Redesigning a minibinder for a YceI-like protein

The starting design is a 70-residue minibinder with two helices. The first lays a largely hydrophobic face against the target, a lipid/polyisoprenoid-binding YceI-like domain-containing protein from Bdellovibrionota, while the second rests on neighboring target helices. None of these binders has been made or tested, so all structures and binding effects are predictions.

Target sequence: MRYLLTMLFILPLTSHACLELQKDSVKVQWTGYKTAAKLGVSGVFTDVKHDGKTKAETIDDLINGASLTMNLSTPSSGDASRDANLKNKFFKLIGNQATAKVTKIAKGLARVDVKMGKKTVEVALSPDLKDDVLTLTGTLDMFDFAIDSAFASISKTCRALHEGKTWNDVALKITANVTPCKAQ

Starting binder sequence: GTTIGDYMTVFLLVLLISWARDLIKANEEAAAATTNGEEKAEYQRRVRLYKRVRAELERRLDELLERMAQ

In silico complex, binder last:
Amino acid sequence: MRYLLTMLFILPLTSHACLELQKDSVKVQWTGYKTAAKLGVSGVFTDVKHDGKTKAETIDDLINGASLTMNLSTPSSGDASRDANLKNKFFKLIGNQATAKVTKIAKGLARVDVKMGKKTVEVALSPDLKDDVLTLTGTLDMFDFAIDSAFASISKTCRALHEGKTWNDVALKITANVTPCKAQ
Amino acid sequence: GTTIGDYMTVFLLVLLISWARDLIKANEEAAAATTNGEEKAEYQRRVRLYKRVRAELERRLDELLERMAQ
């Protein structure tokens, strides 16, 4: 009788998940596309501050209401000339910082407000946990931001470089290590 | 004032300028490597074309950045 009661208290705990996010593992990646070769140009930011829950039972509870503050002052895209232009002409222009906040989880998507400079844009990111890596992925379509006339003019200039519209999408990827919680 | 579209346009121009530079380099290297005169002339034509495209994109970027800084 005593051994049966002990085993009953041990067994129920194995049915609950506990997930723990490693704050120092957060990375943010962007990918722009070359049209003709369908090759991406990617940059990664690793100086990312996480504010939010670090433990939860579900991915949705872990990420809902979480925010990231990203230091954009040292872009790394695998080319020194490109990194200098990104640093001096784009990321400095938006203040070398961006914030991303999960405002809502619905239908398997995270709605995320990304603040760049004084402007905020909403993106939808799809969370997936595999092999202890949480990945949030989605795309930003530049046409959603009323650049139609500028884009048409630039596309005409770039006809020899580009065919179609694959450069108007920017892929976004956030990764973090998320592991089972450790016993005390 | 400055819009999200302005930020996206700057980002797009920076990436396209980088891509034009890569194409210029690739075609300069190809022109140097070939022994076929017709191929060499075509690579050199592409270099001149891509240099004109890059210069125009750089001018547009500078104009946009100046307007945004007003």

Each trial changes the working design, the best binder so far. Changed residues always belong to the binder.

Trial 1 combines Ile4→Asn, Leu12→Val and Leu23→Lys. Ile4 touches the target's Lys119 and Phe145, Leu12 its Met142, Phe151 and Trp167, and Leu23 its Leu161. Predicted binding goes down, and the pose shifts. Asn4 hydrogen-bonds to the target's Thr120 backbone and Lys23 pairs with its Glu163, but Val12 keeps only Met142. The polar gains probably cannot repay the lost hydrophobic packing.

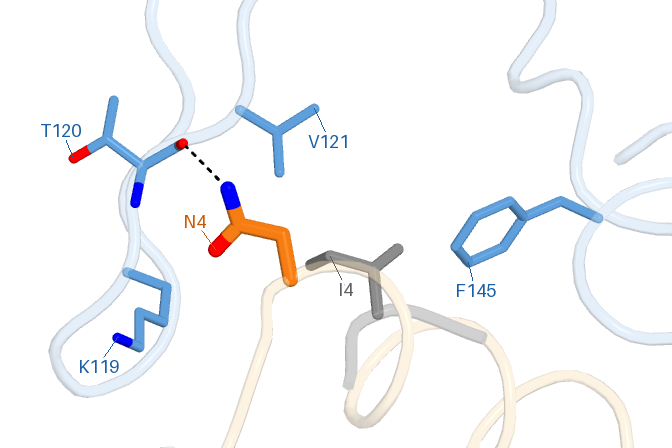
Ile4→Asn near the target's Lys119, Thr120, Val121 and Phe145, with the old side chain gray, the new one orange and target residues blue. The close-ups each come from a single predicted structure, whose polar contacts are dashed; the text counts only contacts that most of the models share.

Trial 2 makes Leu15→Trp, where the leucine rests on the target's Trp30. Swapping it in leaves a weaker predicted binder. The indole adds the target's Gly32, Tyr33, Val41 and Arg82, while binder Trp19 loses target Ala36. The ring may crowd the site.

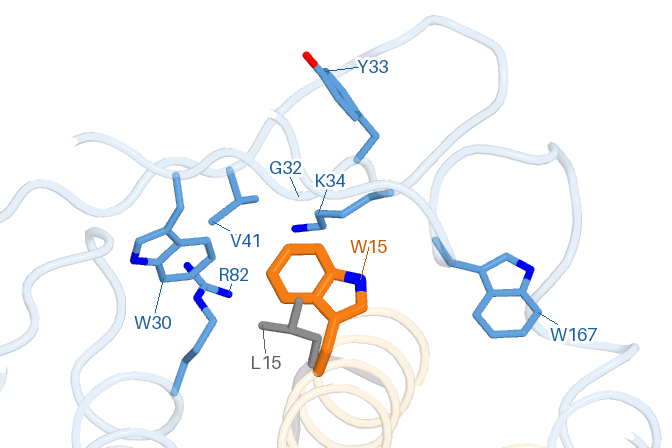
Leu15→Trp among the target's Trp30, Gly32, Tyr33, Val41 and Arg82.

Trial 3 brings Tyr7→Glu, Ser18→Met and Tyr50→Arg. Tyr7 lies against the target's Leu93, Ile94 and Lys119, Ser18 hydrogen-bonds to its Arg82, and Tyr50 covers its Ala160 and Leu161. These changes greatly loosen the predicted grip, leaving no reliable pose. Placing charges on hydrophobic patches is a plausible cause.

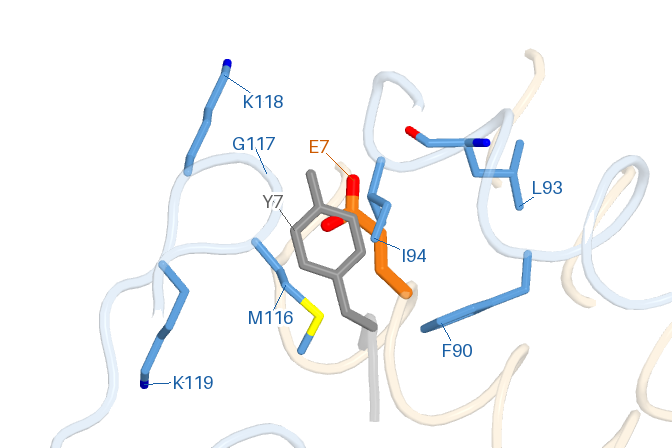
Tyr7→Glu beside the target's Leu93, Ile94 and Lys119.

Trial 4 tries Leu13→Phe, Leu16→Asp and Asp22→Tyr. The leucines touch the target's Ile154 and Cys158 respectively, and Asp22 forms a salt bridge with its Lys34. The variant shows a loss in predicted affinity. Phe13 stays on Ile154, and Asp16 engages the target's Lys34 and His162, but Tyr22 finds no lasting partner. Losing the original bridge or partly burying Asp16 could be responsible.

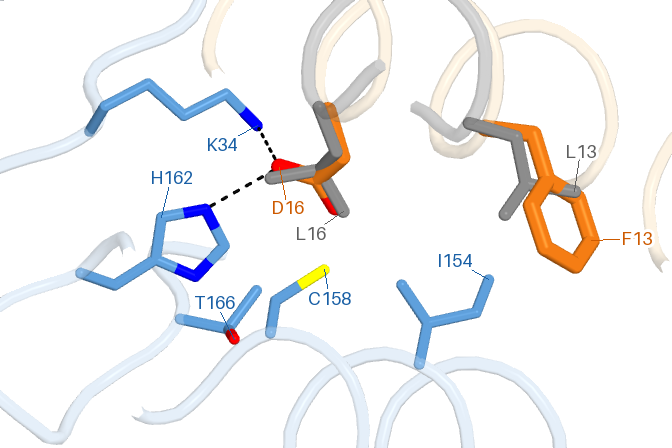
Leu16→Asp and Leu13→Phe with the target's Lys34, Ile154, Cys158 and His162.

Trial 5 joins Tyr7→Phe, Phe11→Tyr and Leu49→Arg. Tyr7 sits by the target's Leu93 and Ile94, Phe11 nestles among its Trp30, Leu86, Phe90 and Val170, and Leu49 touches its Ala160. The predicted effect is strongly negative, with no trustworthy pose. One suspect is the hydroxyl of Tyr11, which would enter a greasy pocket.

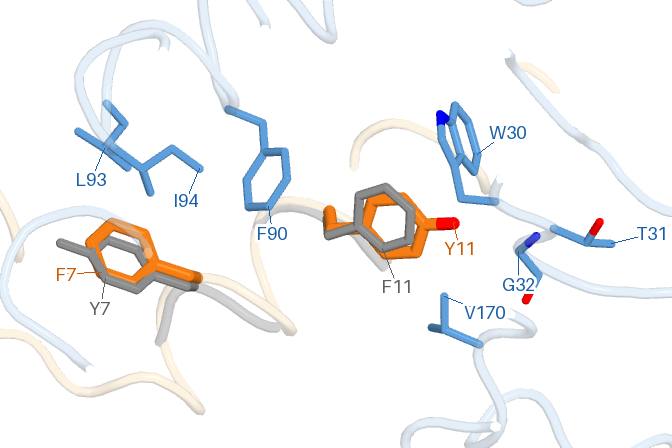
Phe11→Tyr and Tyr7→Phe near the target's Trp30, Phe90, Leu93 and Val170.

Trial 6 makes Tyr7→Leu, Thr9→Ile and Glu66→Arg. Tyr7 contacts the target's Leu93, Ile94 and Lys119, Thr9 grazes its Ile147 and Ile154, and Glu66 has no regular partner. Predicted binding goes up, and this becomes the working design. Leu7 keeps Leu93 and Ile94, Ile9 settles against the target's Ile147, Ala150 and Ile154, and Arg66 remains free. A better hydrophobic fit is plausible, though no single change can claim the gain.

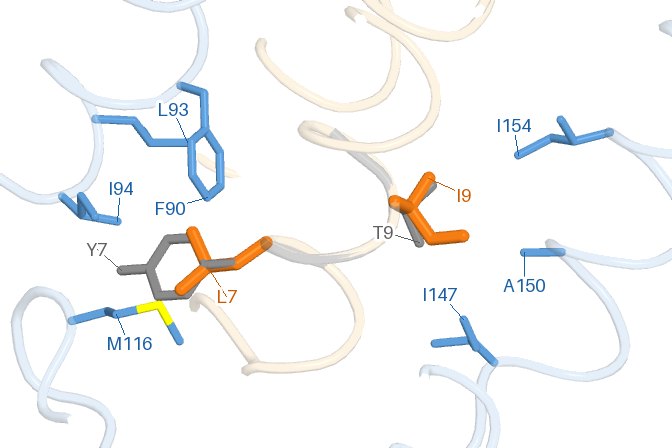
Tyr7→Leu and Thr9→Ile with the target's Leu93, Ile94, Ile147, Ala150 and Ile154.

Trial 7 tests Gly5→Ile, where the glycine just brushes the target's Phe145 and Ile147. The swap is expected to leave a weaker binder. Ile5 reaches Phe145, but binder Ile9 loses its packing on the target's Ile147, Ala150 and Ile154. The added bulk may prop the helix away.

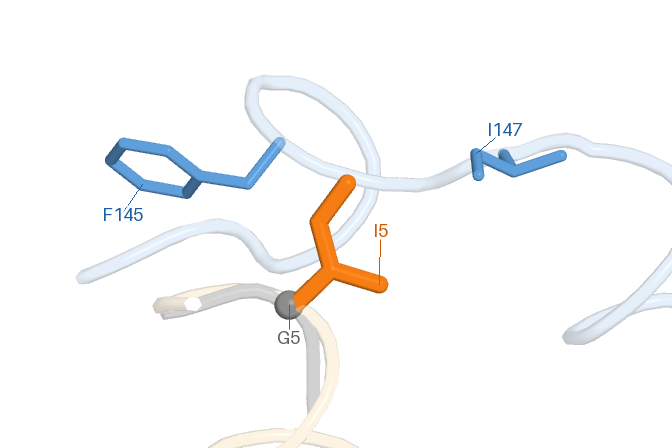
Gly5→Ile beside the target's Phe145 and Ile147.

Trial 8 combines Phe11→Trp, Leu13→Tyr and Glu56→Ser. Phe11 fills the pocket by the target's Trp30 and Phe90, Leu13 touches its Ile154, and Glu56 its Thr157. Grafting these on loosens the modelled grip. Trp11 spreads toward the target's Thr31, Gly32 and Met142 but leaves its Leu86. Tyr13 keeps Ile154, and Ser56 hardly reaches Thr157. An oversized pocket residue or thinner second-helix packing may be the cost.

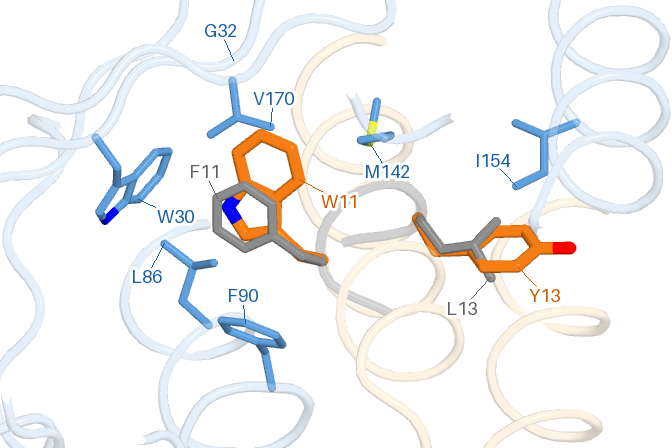
Phe11→Trp and Leu13→Tyr with the target's Trp30, Leu86, Phe90 and Ile154.

Trial 9 brings Gly5→Ile, Ser18→Tyr and Leu57→Val. Gly5 skims the target's Phe145, Ser18 bonds to its Arg82, and Leu57 lies on its Thr157 and Cys158. The result is a predicted affinity loss. Tyr18 hydrogen-bonds to the target's Ser81 and Asn85, but Val57 largely withdraws and binder Ile9 loses the same contacts as in trial 7. Ile5 could again be the problem.

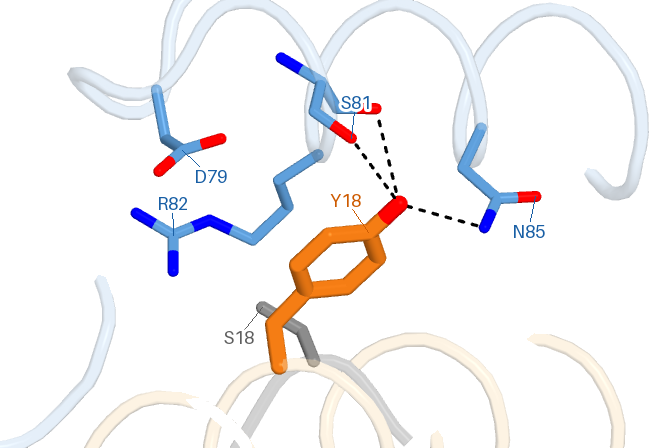
Ser18→Tyr near the target's Ser81, Arg82 and Asn85.

Trial 10 tries Gly5→Arg, Met8→Val and Phe11→Gln. Gly5 is close to the target's Phe145, Met8 packs around its Met142, and Phe11 occupies the pocket by its Phe90. The computed effect is sharply negative, and no dependable pose emerges. Together, the changes probably strip the hydrophobic center of both bulk and compatible chemistry.

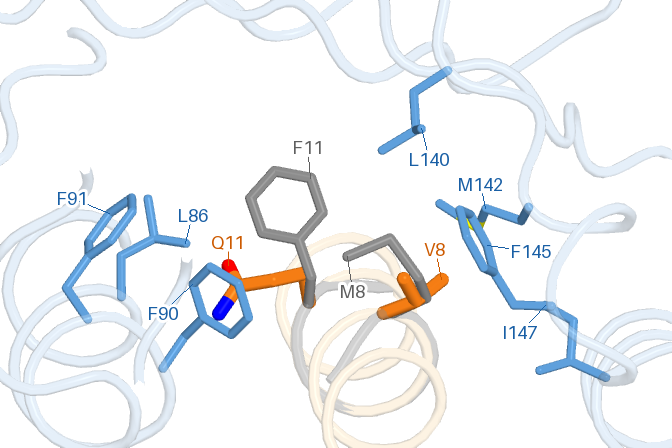
Phe11→Gln and Met8→Val, laid onto the earlier design's pose, near the target's Leu86, Phe90, Met142 and Phe145.

Trial 11 makes Trp19→Asp, replacing a ring that rests on the target's Lys34 and His162. Predicted binding rises, and the change is kept. Asp19 forms a salt bridge with Lys34, and binder Leu61 picks up target Lys89. A small acid seems to suit this polar spot better than a large aromatic.

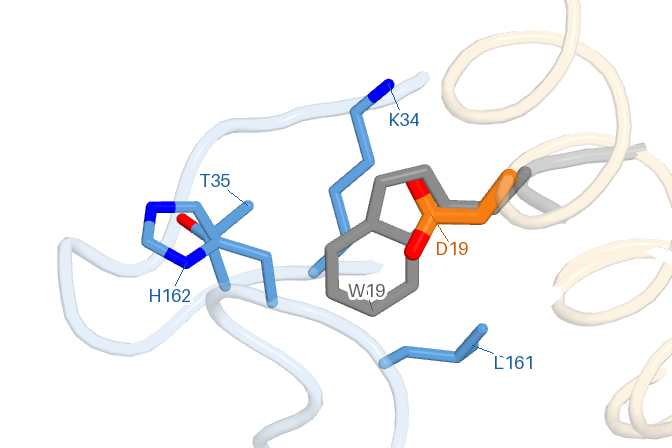
Trp19→Asp with the target's Lys34, Thr35, Leu161 and His162.

Trial 12 tests Leu49→Arg alone, where the leucine touches the target's Ala160. The binder is predicted to be about equally good, and the working design stands. Arg49 still contacts Ala160, presumably through its carbon chain. This points to position 7 or 11 as the trouble in trial 5.

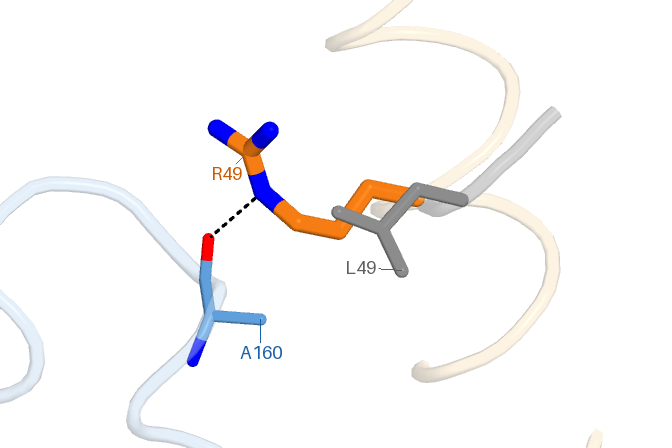
Leu49→Arg beside the target's Ala160.

Trial 13 combines Ile9→Thr, Val14→Ile and Ser18→Asp. Ile9 lies on the target's Ile147, Ala150 and Ile154, Val14 on its Asn85 and Leu86, and Ser18 bonds to its Arg82. The predicted grip improves, and all three changes carry forward. Thr9 makes only glancing contact, while Ile14 also reaches the target's Lys89. Asp18 bridges the target's Lys34 and Arg82, despite its nearby Asp79, and binder Asp19 gives up its own bridge. Charge pairing and fuller packing at position 14 may both contribute.

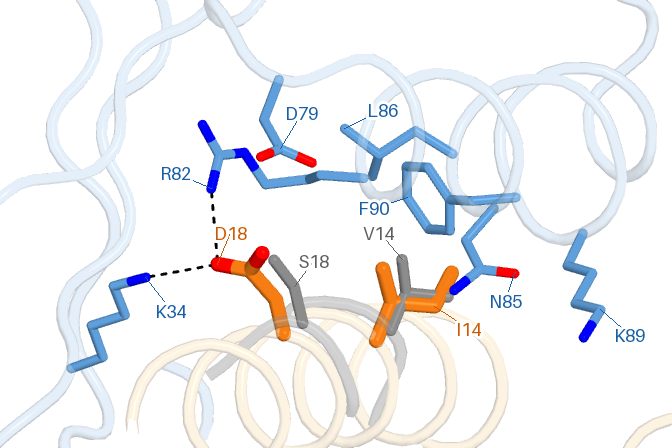
Val14→Ile and Ser18→Asp with the target's Lys34, Asp79, Arg82, Leu86 and Lys89.

Trial 14 makes Thr9→Ile, Ala55→Arg and Asp62→Glu. Thr9 grazes the patch around the target's Ile147, Ala55 has no lasting contact, and Asp62 scarcely reaches the target's Lys89. Predicted affinity is roughly level, so nothing is adopted. Ile9 packs again, Glu62 pairs with Lys89, and Arg55 stays free. The new contacts do not explain the flat result.

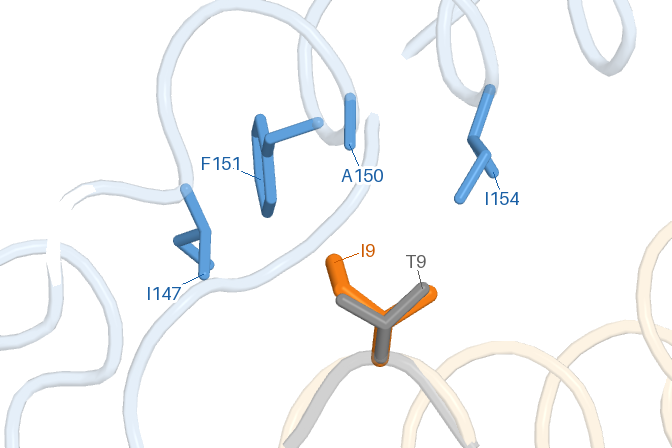
Thr9→Ile near the target's Ile147, Ala150, Phe151 and Ile154.

Trial 15 tries Asp19→Trp, where the aspartate now touches the target's Lys34 and Thr35. The predicted effect is negative. Trp19 adds the target's Leu161 and His162, while binder Leu15 moves from target Val41 to Trp30. Aspartate is preferred even without its salt bridge, so its smaller size or polarity probably matters too.

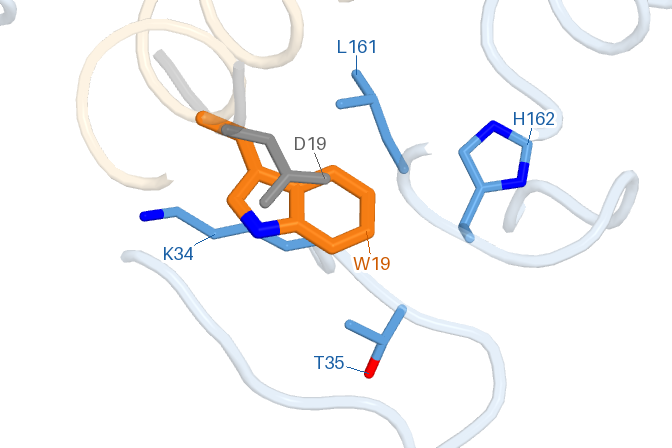
Asp19→Trp with the target's Lys34, Thr35, Leu161 and His162.

Trial 16 isolates Thr9→Ile, with the threonine again skimming the target's Ile147, Ala150 and Ile154. Predicted binding stays about where it was, and Thr9 remains. Ile9 packs against these residues to no clear benefit, which hints that the gain in trial 6 came from its other changes.

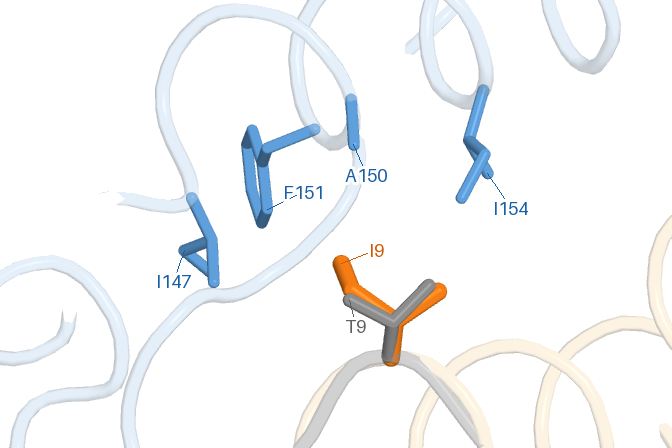
Thr9→Ile beside the target's Ile147, Ala150 and Ile154.

Trial 17 makes Thr2→Ile in a loop whose backbone hydrogen-bonds to the target's Lys119. The swap leaves a similar predicted binder and is not kept. The bond survives, as it needs no particular side chain.

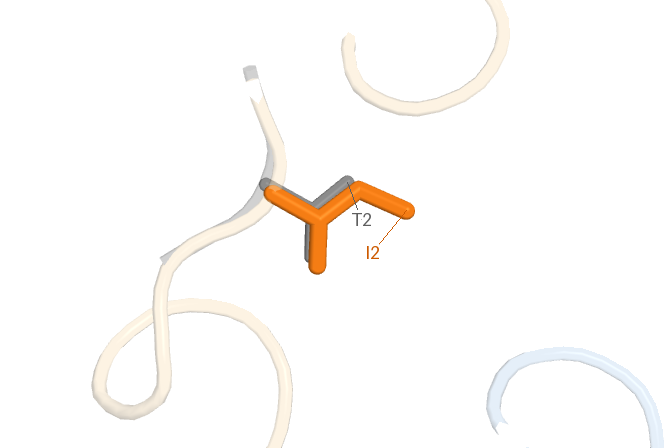
Thr2→Ile, with no target residue close enough to draw.

Trial 18 tests Ala69→Lys, at a position with no regular target contact. The modelled grip is essentially unchanged, and the working design stays. Lys69 finds no partner either, which probably explains the indifference.

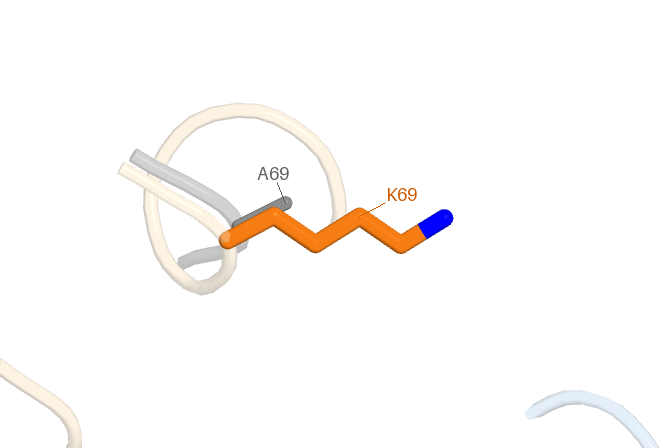
Ala69→Lys, with no target residue within drawing range.

The best design comes from trial 13 and carries Tyr7→Leu, Val14→Ile, Ser18→Asp, Trp19→Asp and Glu66→Arg. It is predicted to bind far better than the start, with a confidently modelled interface.

Final binder sequence: GTTIGDLMTVFLLILLIDDARDLIKANEEAAAATTNGEEKAEYQRRVRLYKRVRAELERRLDELLRRMAQ

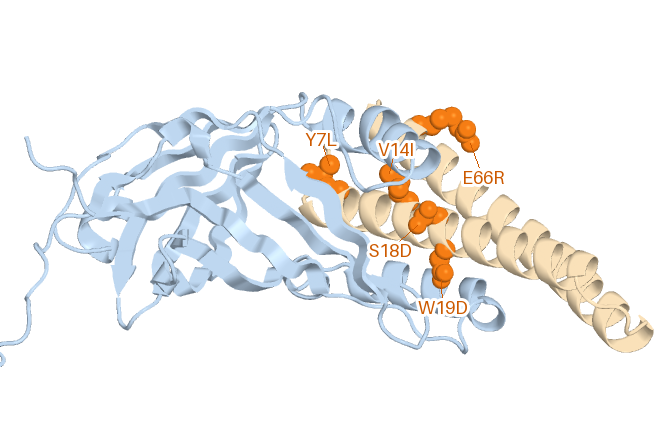
The final complex, with the target pale blue, the binder pale orange and side chains that differ from the start as orange spheres.

The predictions favor a hydrophobic first helix with well-fitted side chains. Binder Phe11 sits among the target's Trp30, Leu86, Phe90 and Val170, and every variant replacing it fares worse, though always alongside other changes. Around it, the favored design puts Leu7 on the target's Leu93 and Ile94, Met8 and Leu12 on its Met142, and Ile14 on its Leu86. Further along, the preference turns acidic: binder Asp18 and Asp22 pair with the target's Lys34, Asp18 also with its Arg82, and Asp19 sits alongside. The second helix supports this with Tyr50, Val53 and Leu57 against the target's Thr157, Cys158 and Leu161.

Binder positions 2, 9, 49 and 69 tolerate the alternatives tested singly. The predictions argue against bulk at position 5, tryptophan at 15 or 19, and polar or charged groups in the hydrophobic center, and they often give no reward for simply touching more of the target.